# Side-chain replacements in a nanobody against an Arm DNA-binding domain

The target was an Arm DNA-binding domain-containing protein from Bacteroidota.

Target sequence: MKTKTSLLFYLKKPKNYQKGPVPIYLRITVESKRAEFITGRECEPGRWNAVAGRVTGAKEAVKSVNVYLGNLEQQLLDNGRDNQKQVSERRS

Starting nanobody, numbered sequentially along its chain: QVQLQESGGGLVQAGGSLRLSCAASGNIDEDTEFGWYRQAPGKEREFVAAILLETITLYADSVKGRFTISRDNAKNTVYLQMNSLKPEDTAVYYCASDAAKYWGQGTQVTVSS

The two are predicted to dock like this:
């Protein structure tokens, strides 16, 4: 079975946002179904690289957040890879 | 509206196991996202595990391999099986849904050394 999965990390500003860090969400889309997950981490909008889906900067706190986001991403990619491995092994 | 009620917490020795339950009611279906979070005294609430789109599971690094999230759609109940518990796992555990829009009251887990 082939599974199409896409991931998007994004900031979700609360209603009436004025300033300060904003929660980071993860959207996962599998085929036509979509789910959101709140990562429990936050980022100032000015420090967010929306193309990379990561926080900008070199401080340890930034590296810690980005490692955490990468671990979540890797888990989802491993789930898709495991499905493809399972199908391939059946063919051989 | 979604209502969540946790149960199954308690006191356990290090190395032991507990299974938490989260009974869910209201506007939920098989695609409703659920998660477990925890908060130790003096610490920020942190992510533990989530189940998305029925079958996709995510775990914090600190619990991966020891904790398993699952759900029973017939009972509208989400579980967190916690094995090889450590004193560091001591916290109030919360069930949440819809990207943490709805929260339960929490259940205390205490792991003694």
């Amino acid at each position: 079975m082939k599974t199409k999965t896409s991931l998007l990390f994004y900031l979700k500003k609360p209603k009436n946002y004025q300033k300060g860090p904003v929660p980071i969400y993860l959207r996962i889309t599998v085929e036509s179904k979509r789910a959101e997950f709140i990562t429990g981490r936050e980022c100032e909008p000015g420090r967010w690289n929306a193309v990379a889906g990561r926080v900008t900067g070199a401080k340890e706190a930034v590296k810690s957040v980005n490692v955490y986001l990468g671990n979540l991403e890797q888990q989802l990619l491993d789930n898709g890879r495991d499905n493809q491995k399972q199908v391939s092994e059946r063919r051989s | 509206q979604v209502q969540l009620q946790e149960s199954g917490g308690g006191l356990v020795q290090a190395g032991g196991s507990l299974r938490l339950s989260c009974a869910a009611s209201g506007n939920i279906d098989e695609d409703t996202e659920f998660g477990w979070y925890r908060q130790a005294p003096g610490k920020e609430r942190e992510f533990v595990a989530a189940i998305l789109l029925e079958t996709i599971t995510l775990y914090a690094d600190s619990v991966k391999g020891r904790f398993t999230i699952s759900r029973d759609n017939a009972k509208n109940t989400v579980y967190l099986q916690m094995n090889s518990l450590k004193p560091e796992d001591t916290a109030v555990y919360y069930c949440a849904s819809d990207a943490a829009k709805y929260w339960g009251q929490g259940t205390q887990v205490t792991v003694s050394s």

All structures and outcomes below were computed predictions, and none was measured in a laboratory.

1. The first design combined E33R in the nanobody's CDR1 with L58F in CDR2, and computed binding went down sharply. E33 had only grazed the target's E36 and F37, while L58 had nestled between the target's strand residue F37 and helix residues Q75 and L76. The variant could not be placed reliably, so the charge reversal, the bulkier ring or both could have been responsible. The starting nanobody remained the current lead.

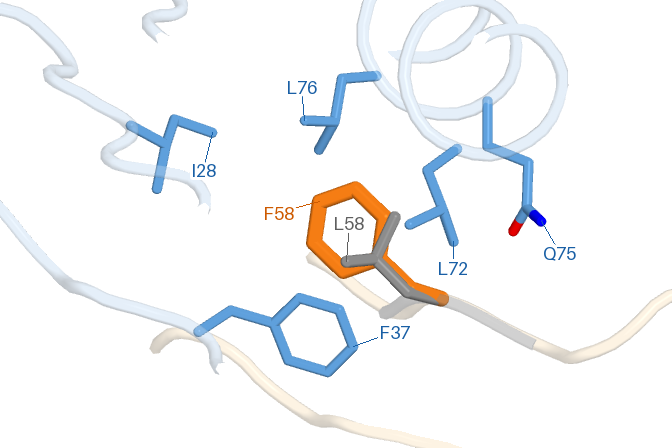
L58F overlaid on the starting pose near target F37, Q75 and L76, with the old side chain gray, the new one orange and target residues blue. Each close-up shows one of several predicted models, with close polar atoms joined by dashes; the discussion ignores those that don't recur across predictions.

2. With T55V in CDR2, computed binding went up. Threonine had made no lasting contact, whereas valine lay against the target's Q86, V87 and R90, where a helix gave way to a loop. Exchanging a hydroxyl for a methyl group probably suited the nonpolar surface around V87. The binder's L53 also reached that residue, and its D31 gained a salt bridge to target R90. This design became the current lead.

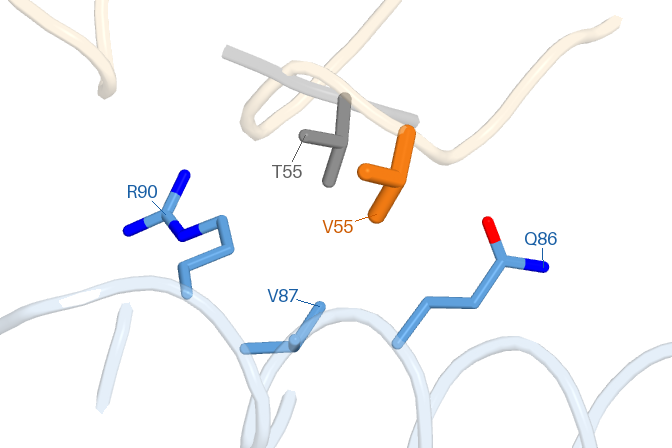
T55V beside target Q86, V87 and R90.

3. Making I56T and Y59Q in CDR2 together with A99D in CDR3 sent computed binding far down, and no dependable complex emerged. I56 had touched target V30, N83 and V87, and the Y59 backbone had hydrogen-bonded to target Q75. A99 had rested on target Y25 and E36. Lost hydrophobic packing and an acid beside E36 were both plausible causes, but could not be separated.

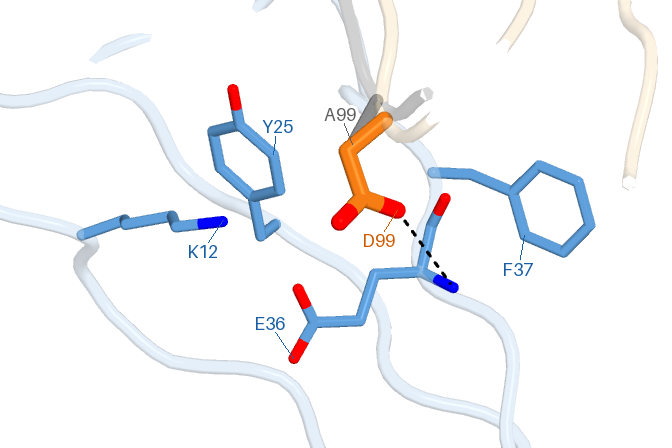
A99D with target K12, Y25, E36 and F37.

4. T32S in CDR1 left computed binding essentially unchanged. Neither threonine nor serine engaged the target consistently, which probably made the methyl group dispensable. A backbone hydrogen bond from binder L53 to target R90 disappeared without evident cost. The current lead kept T32.

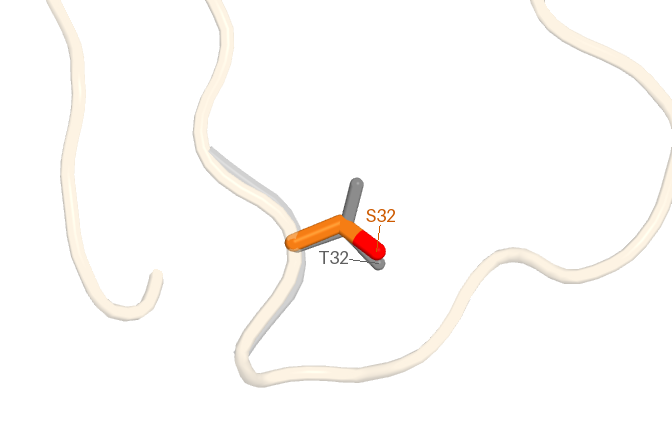
T32S, with no target residue near enough to be drawn.

5. Computed binding went down steeply when D31E in CDR1 was paired with L58T in CDR2. D31 had formed the salt bridge to target R90, and L58 had met target F37, Q75 and L76. Glutamate preserved the charge, so the smaller, more polar threonine seemed the likelier cause, although the variant's position was too uncertain to check this.

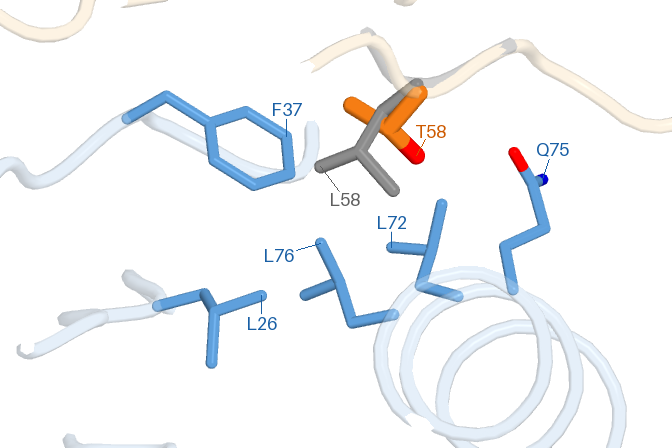
L58T overlaid on the current lead's pose, among target F37, L72, Q75 and L76.

6. The next design carried V55S in CDR2, and computed binding went down. Serine kept none of valine's contacts with target Q86, V87 and R90. The binder's L53 also let go of V87, and its D31 lost the salt bridge to R90. Since neither serine nor threonine had settled there, the site appeared to prefer a nonpolar side chain. V55 stayed.

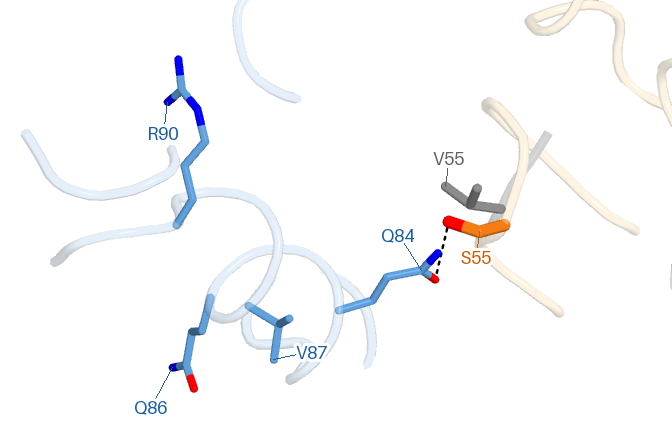
V55S near target Q84, Q86, V87 and R90.

7. A50F in CDR2 drove computed binding down by a wide margin. Alanine had sat against target F37, and phenylalanine touched both F37 and target I28. However, binder L53 came away from target K33 and A35, and the salt bridge from binder D31 to target R90 broke. The ring probably needed more room than the site offered, disturbing the surrounding fit.

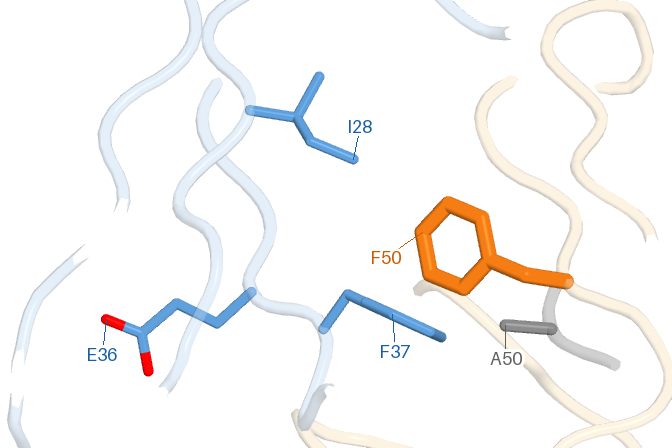
A50F against target I28, E36 and F37.

8. When L58R was made alone in CDR2, computed binding went down sharply, and the nanobody had no convincing placement. Leucine had occupied a largely hydrophobic patch formed by target F37, Q75 and L76. A long, charged arginine was probably hard to accommodate there, because burying its charge would mean giving up favorable interactions with water.

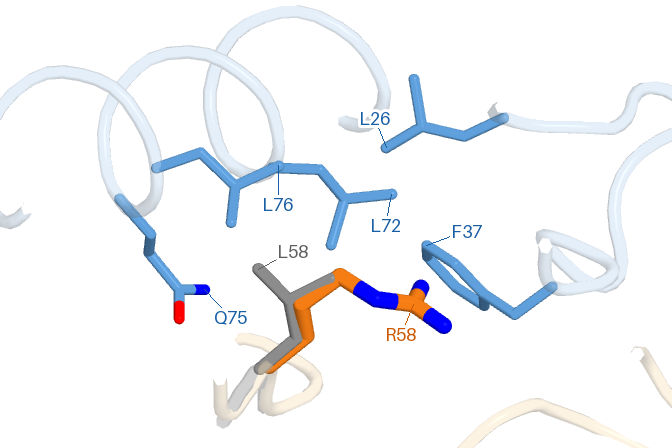
L58R overlaid on the current lead's pose, facing target F37, L72, Q75 and L76.

9. A design combining E54R and L58I in CDR2 with A100G in CDR3 moved computed binding up. Isoleucine kept target F37 and L76 and exchanged the polar Q75 for the hydrophobic L72. R54 still lay against target R90, but set like charges together where E54 had made a salt bridge. G100 only brushed target I38, on which alanine had rested. Isoleucine offered the most obvious advantage, though this design alone could not assign credit. All three replacements entered the current lead.

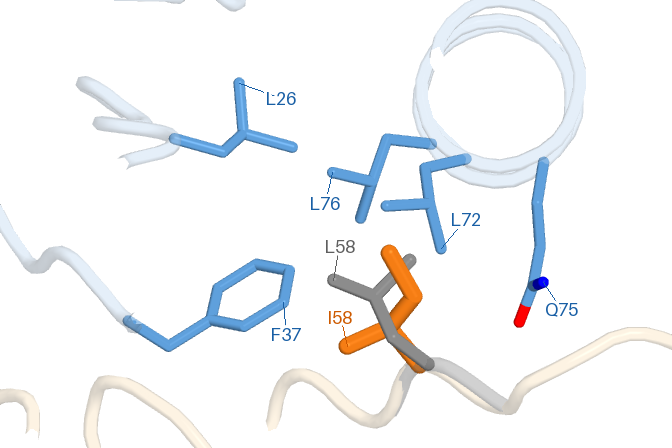
L58I among target F37, L72, Q75 and L76.

10. With L53A and Y59L, both in CDR2, computed binding went far down, leaving no trustworthy pose. L53 had spanned the target's strand residues K33 and A35 and its helix residue V87, a reach that alanine probably lacked. Y59 had bonded to target Q75 through its backbone, which leucine could in principle also do, but a role for the tyrosine ring could not be excluded.

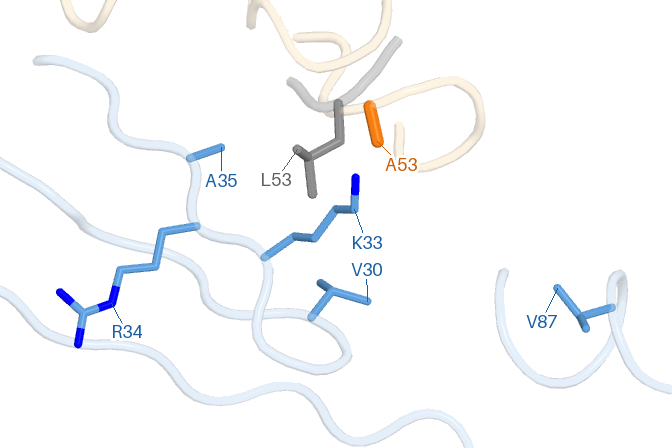
L53A near target V30, K33, A35 and V87.

11. E33K in CDR1, joined by V55L and I58F in CDR2, took computed binding down heavily. E33 had touched target F37, V55 had met target Q86, V87 and R90, and I58 had fitted against target F37, L72 and L76. No new contacts could be read with confidence. As in design 1, a positive charge at binder position 33 accompanied phenylalanine at 58, so their effects remained entangled.

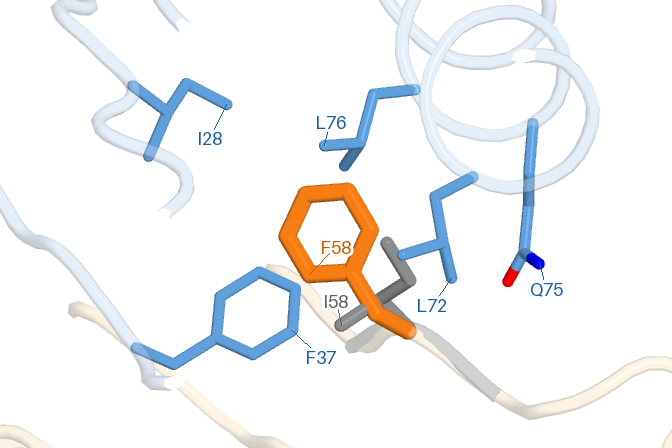
I58F overlaid on the current lead's pose, beside target I28, F37, L72 and L76.

12. On the reversal I58L in CDR2, computed binding went down. Leucine retained target F37 and L76 but again touched Q75 in place of L72. New contacts from binder F47 to target Y68 and from binder A99 to target F37 did not compensate. This isolated a benefit of isoleucine, whose branch nearer the backbone probably fitted the hydrophobic patch better. I58 was kept.

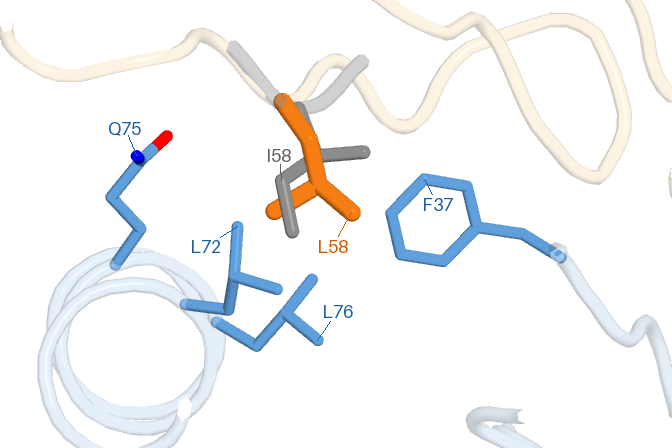
I58L with target F37, L72, Q75 and L76.

13. A50W put tryptophan into CDR2, and computed binding went down steeply. Like alanine, it contacted target F37, but binder E33 shifted from F37 to target A35. These modest contact changes hardly explained so large a loss. Taken with A50F, however, the result suggested that the close approach to F37 left little space for a ring.

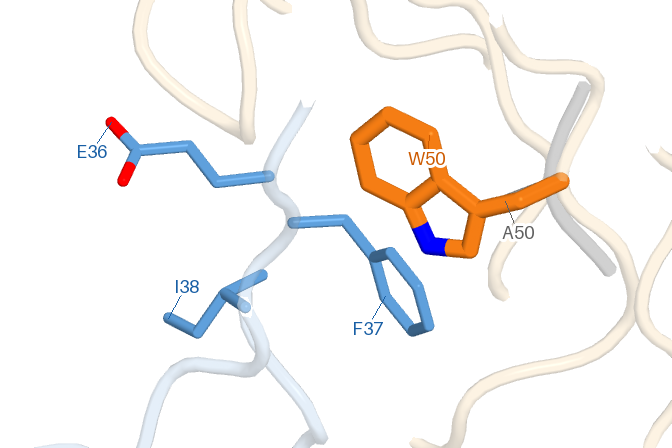
A50W beside target E36, F37 and I38.

14. L52F in CDR2 brought computed binding far down. Leucine had lain across target A35 and F37, whereas phenylalanine kept A35 and traded F37 for target I28. Meanwhile binder I56 lost I28, and binder V55 lost target R90. The larger side chain seemed to compete with its own neighbors for the same surface.

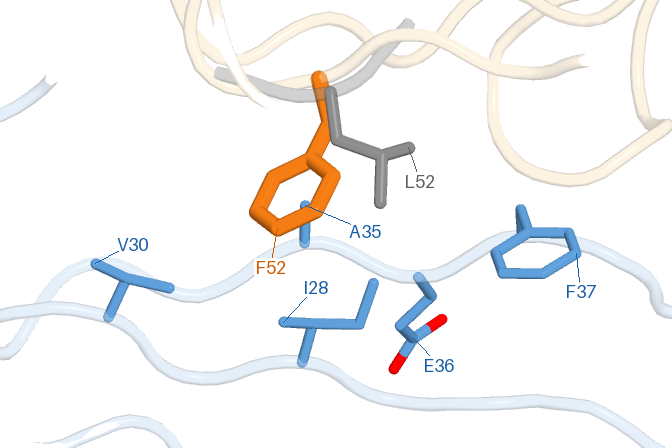
L52F near target I28, V30, A35 and F37.

15. Computed binding went down with the CDR2 pair R54Q and I56F. Glutamine stayed against target R90 and removed the pairing of like charges. F56 kept isoleucine's contacts with target I28, N83 and V87 and added V30, L76 and Q84, but binder V55 lost target V87 and R90. The ring may have displaced the valine, although neither replacement was tested alone. The current lead was unchanged.

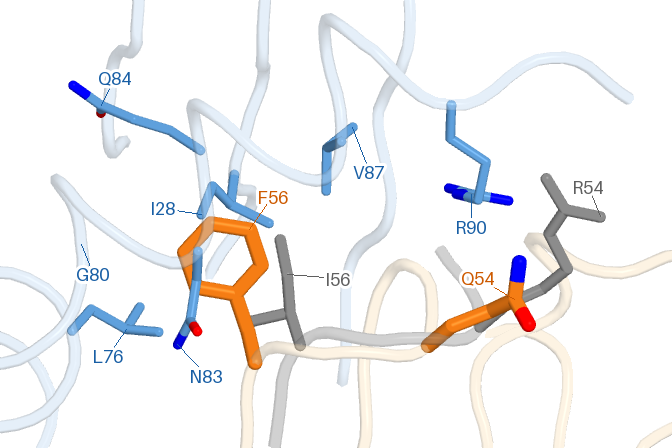
I56F and R54Q with target I28, L76, N83, Q84, V87 and R90.

16. With D31E and T32S in CDR1, computed binding went up. In the current lead, D31 had merely skimmed target K33, whereas the longer glutamate formed a salt bridge with target R90. S32 found no steady partner. Binder L53 regained its backbone hydrogen bond to R90, although binder L52 lost target A35 and framework E44 approached the target's similarly charged E42. Because T32S had been neutral earlier, glutamate was the likelier contributor, which also pointed toward L58T as the problem in design 5. Both D31E and T32S were kept.

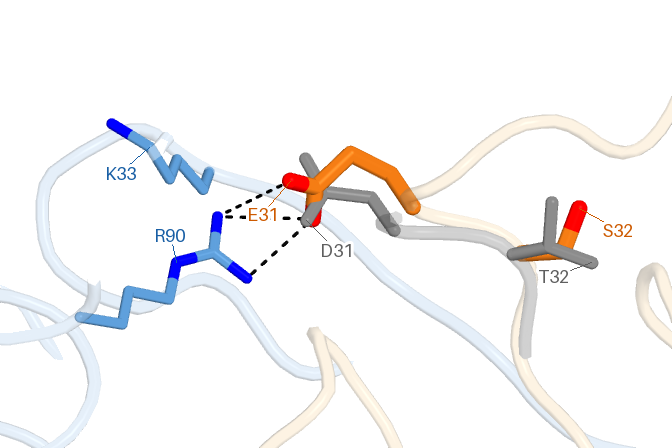
D31E and T32S with target K33 and R90.

Design 16 was the best overall, carrying D31E, T32S, E54R, T55V, L58I and A100G. Its interface was confidently predicted, and its computed binding stood far above that of the starting nanobody.

Final sequence: QVQLQESGGGLVQAGGSLRLSCAASGNIDEESEFGWYRQAPGKEREFVAAILLRVITIYADSVKGRFTISRDNAKNTVYLQMNSLKPEDTAVYYCASDAGKYWGQGTQVTVSS

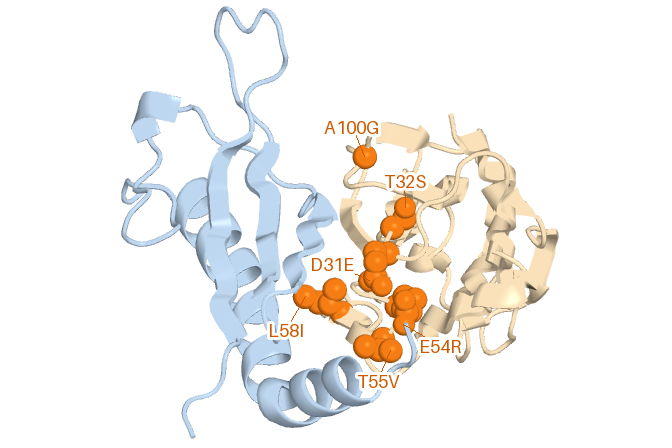
The final complex, with the target pale blue, the binder pale orange and side chains that differ from the start as orange spheres.

The predictions favored a closely fitted hydrophobic surface centered on target F37, which was surrounded by the binder's E33, F47, A50, L52 and I58. Small alanine was preferred at binder position 50, leucine over phenylalanine at 52, and isoleucine over leucine at 58. Binder L53, V55 and I56 formed another nonpolar cluster around target V87, with valine at 55 preferred to threonine or serine. At the rim, the predictions appeared to favor a glutamate at binder position 31, long enough to reach target R90. Hydrogen bonds from binder Y37, Y59, D61 and A99 to target I38, Q75, N71 and Y25, respectively, supported the modelled interface, though their importance was never isolated.

The clearest things to avoid for predicted binding were aromatic rings at binder positions 50 and 52, small polar side chains at 55, and arginine at 58. Rings at 56 or 58 and positive charges at 33 were suspect, but appeared only alongside other replacements. On this target, the predictions generally favored compact aliphatic side chains that left their neighbors' contacts in place.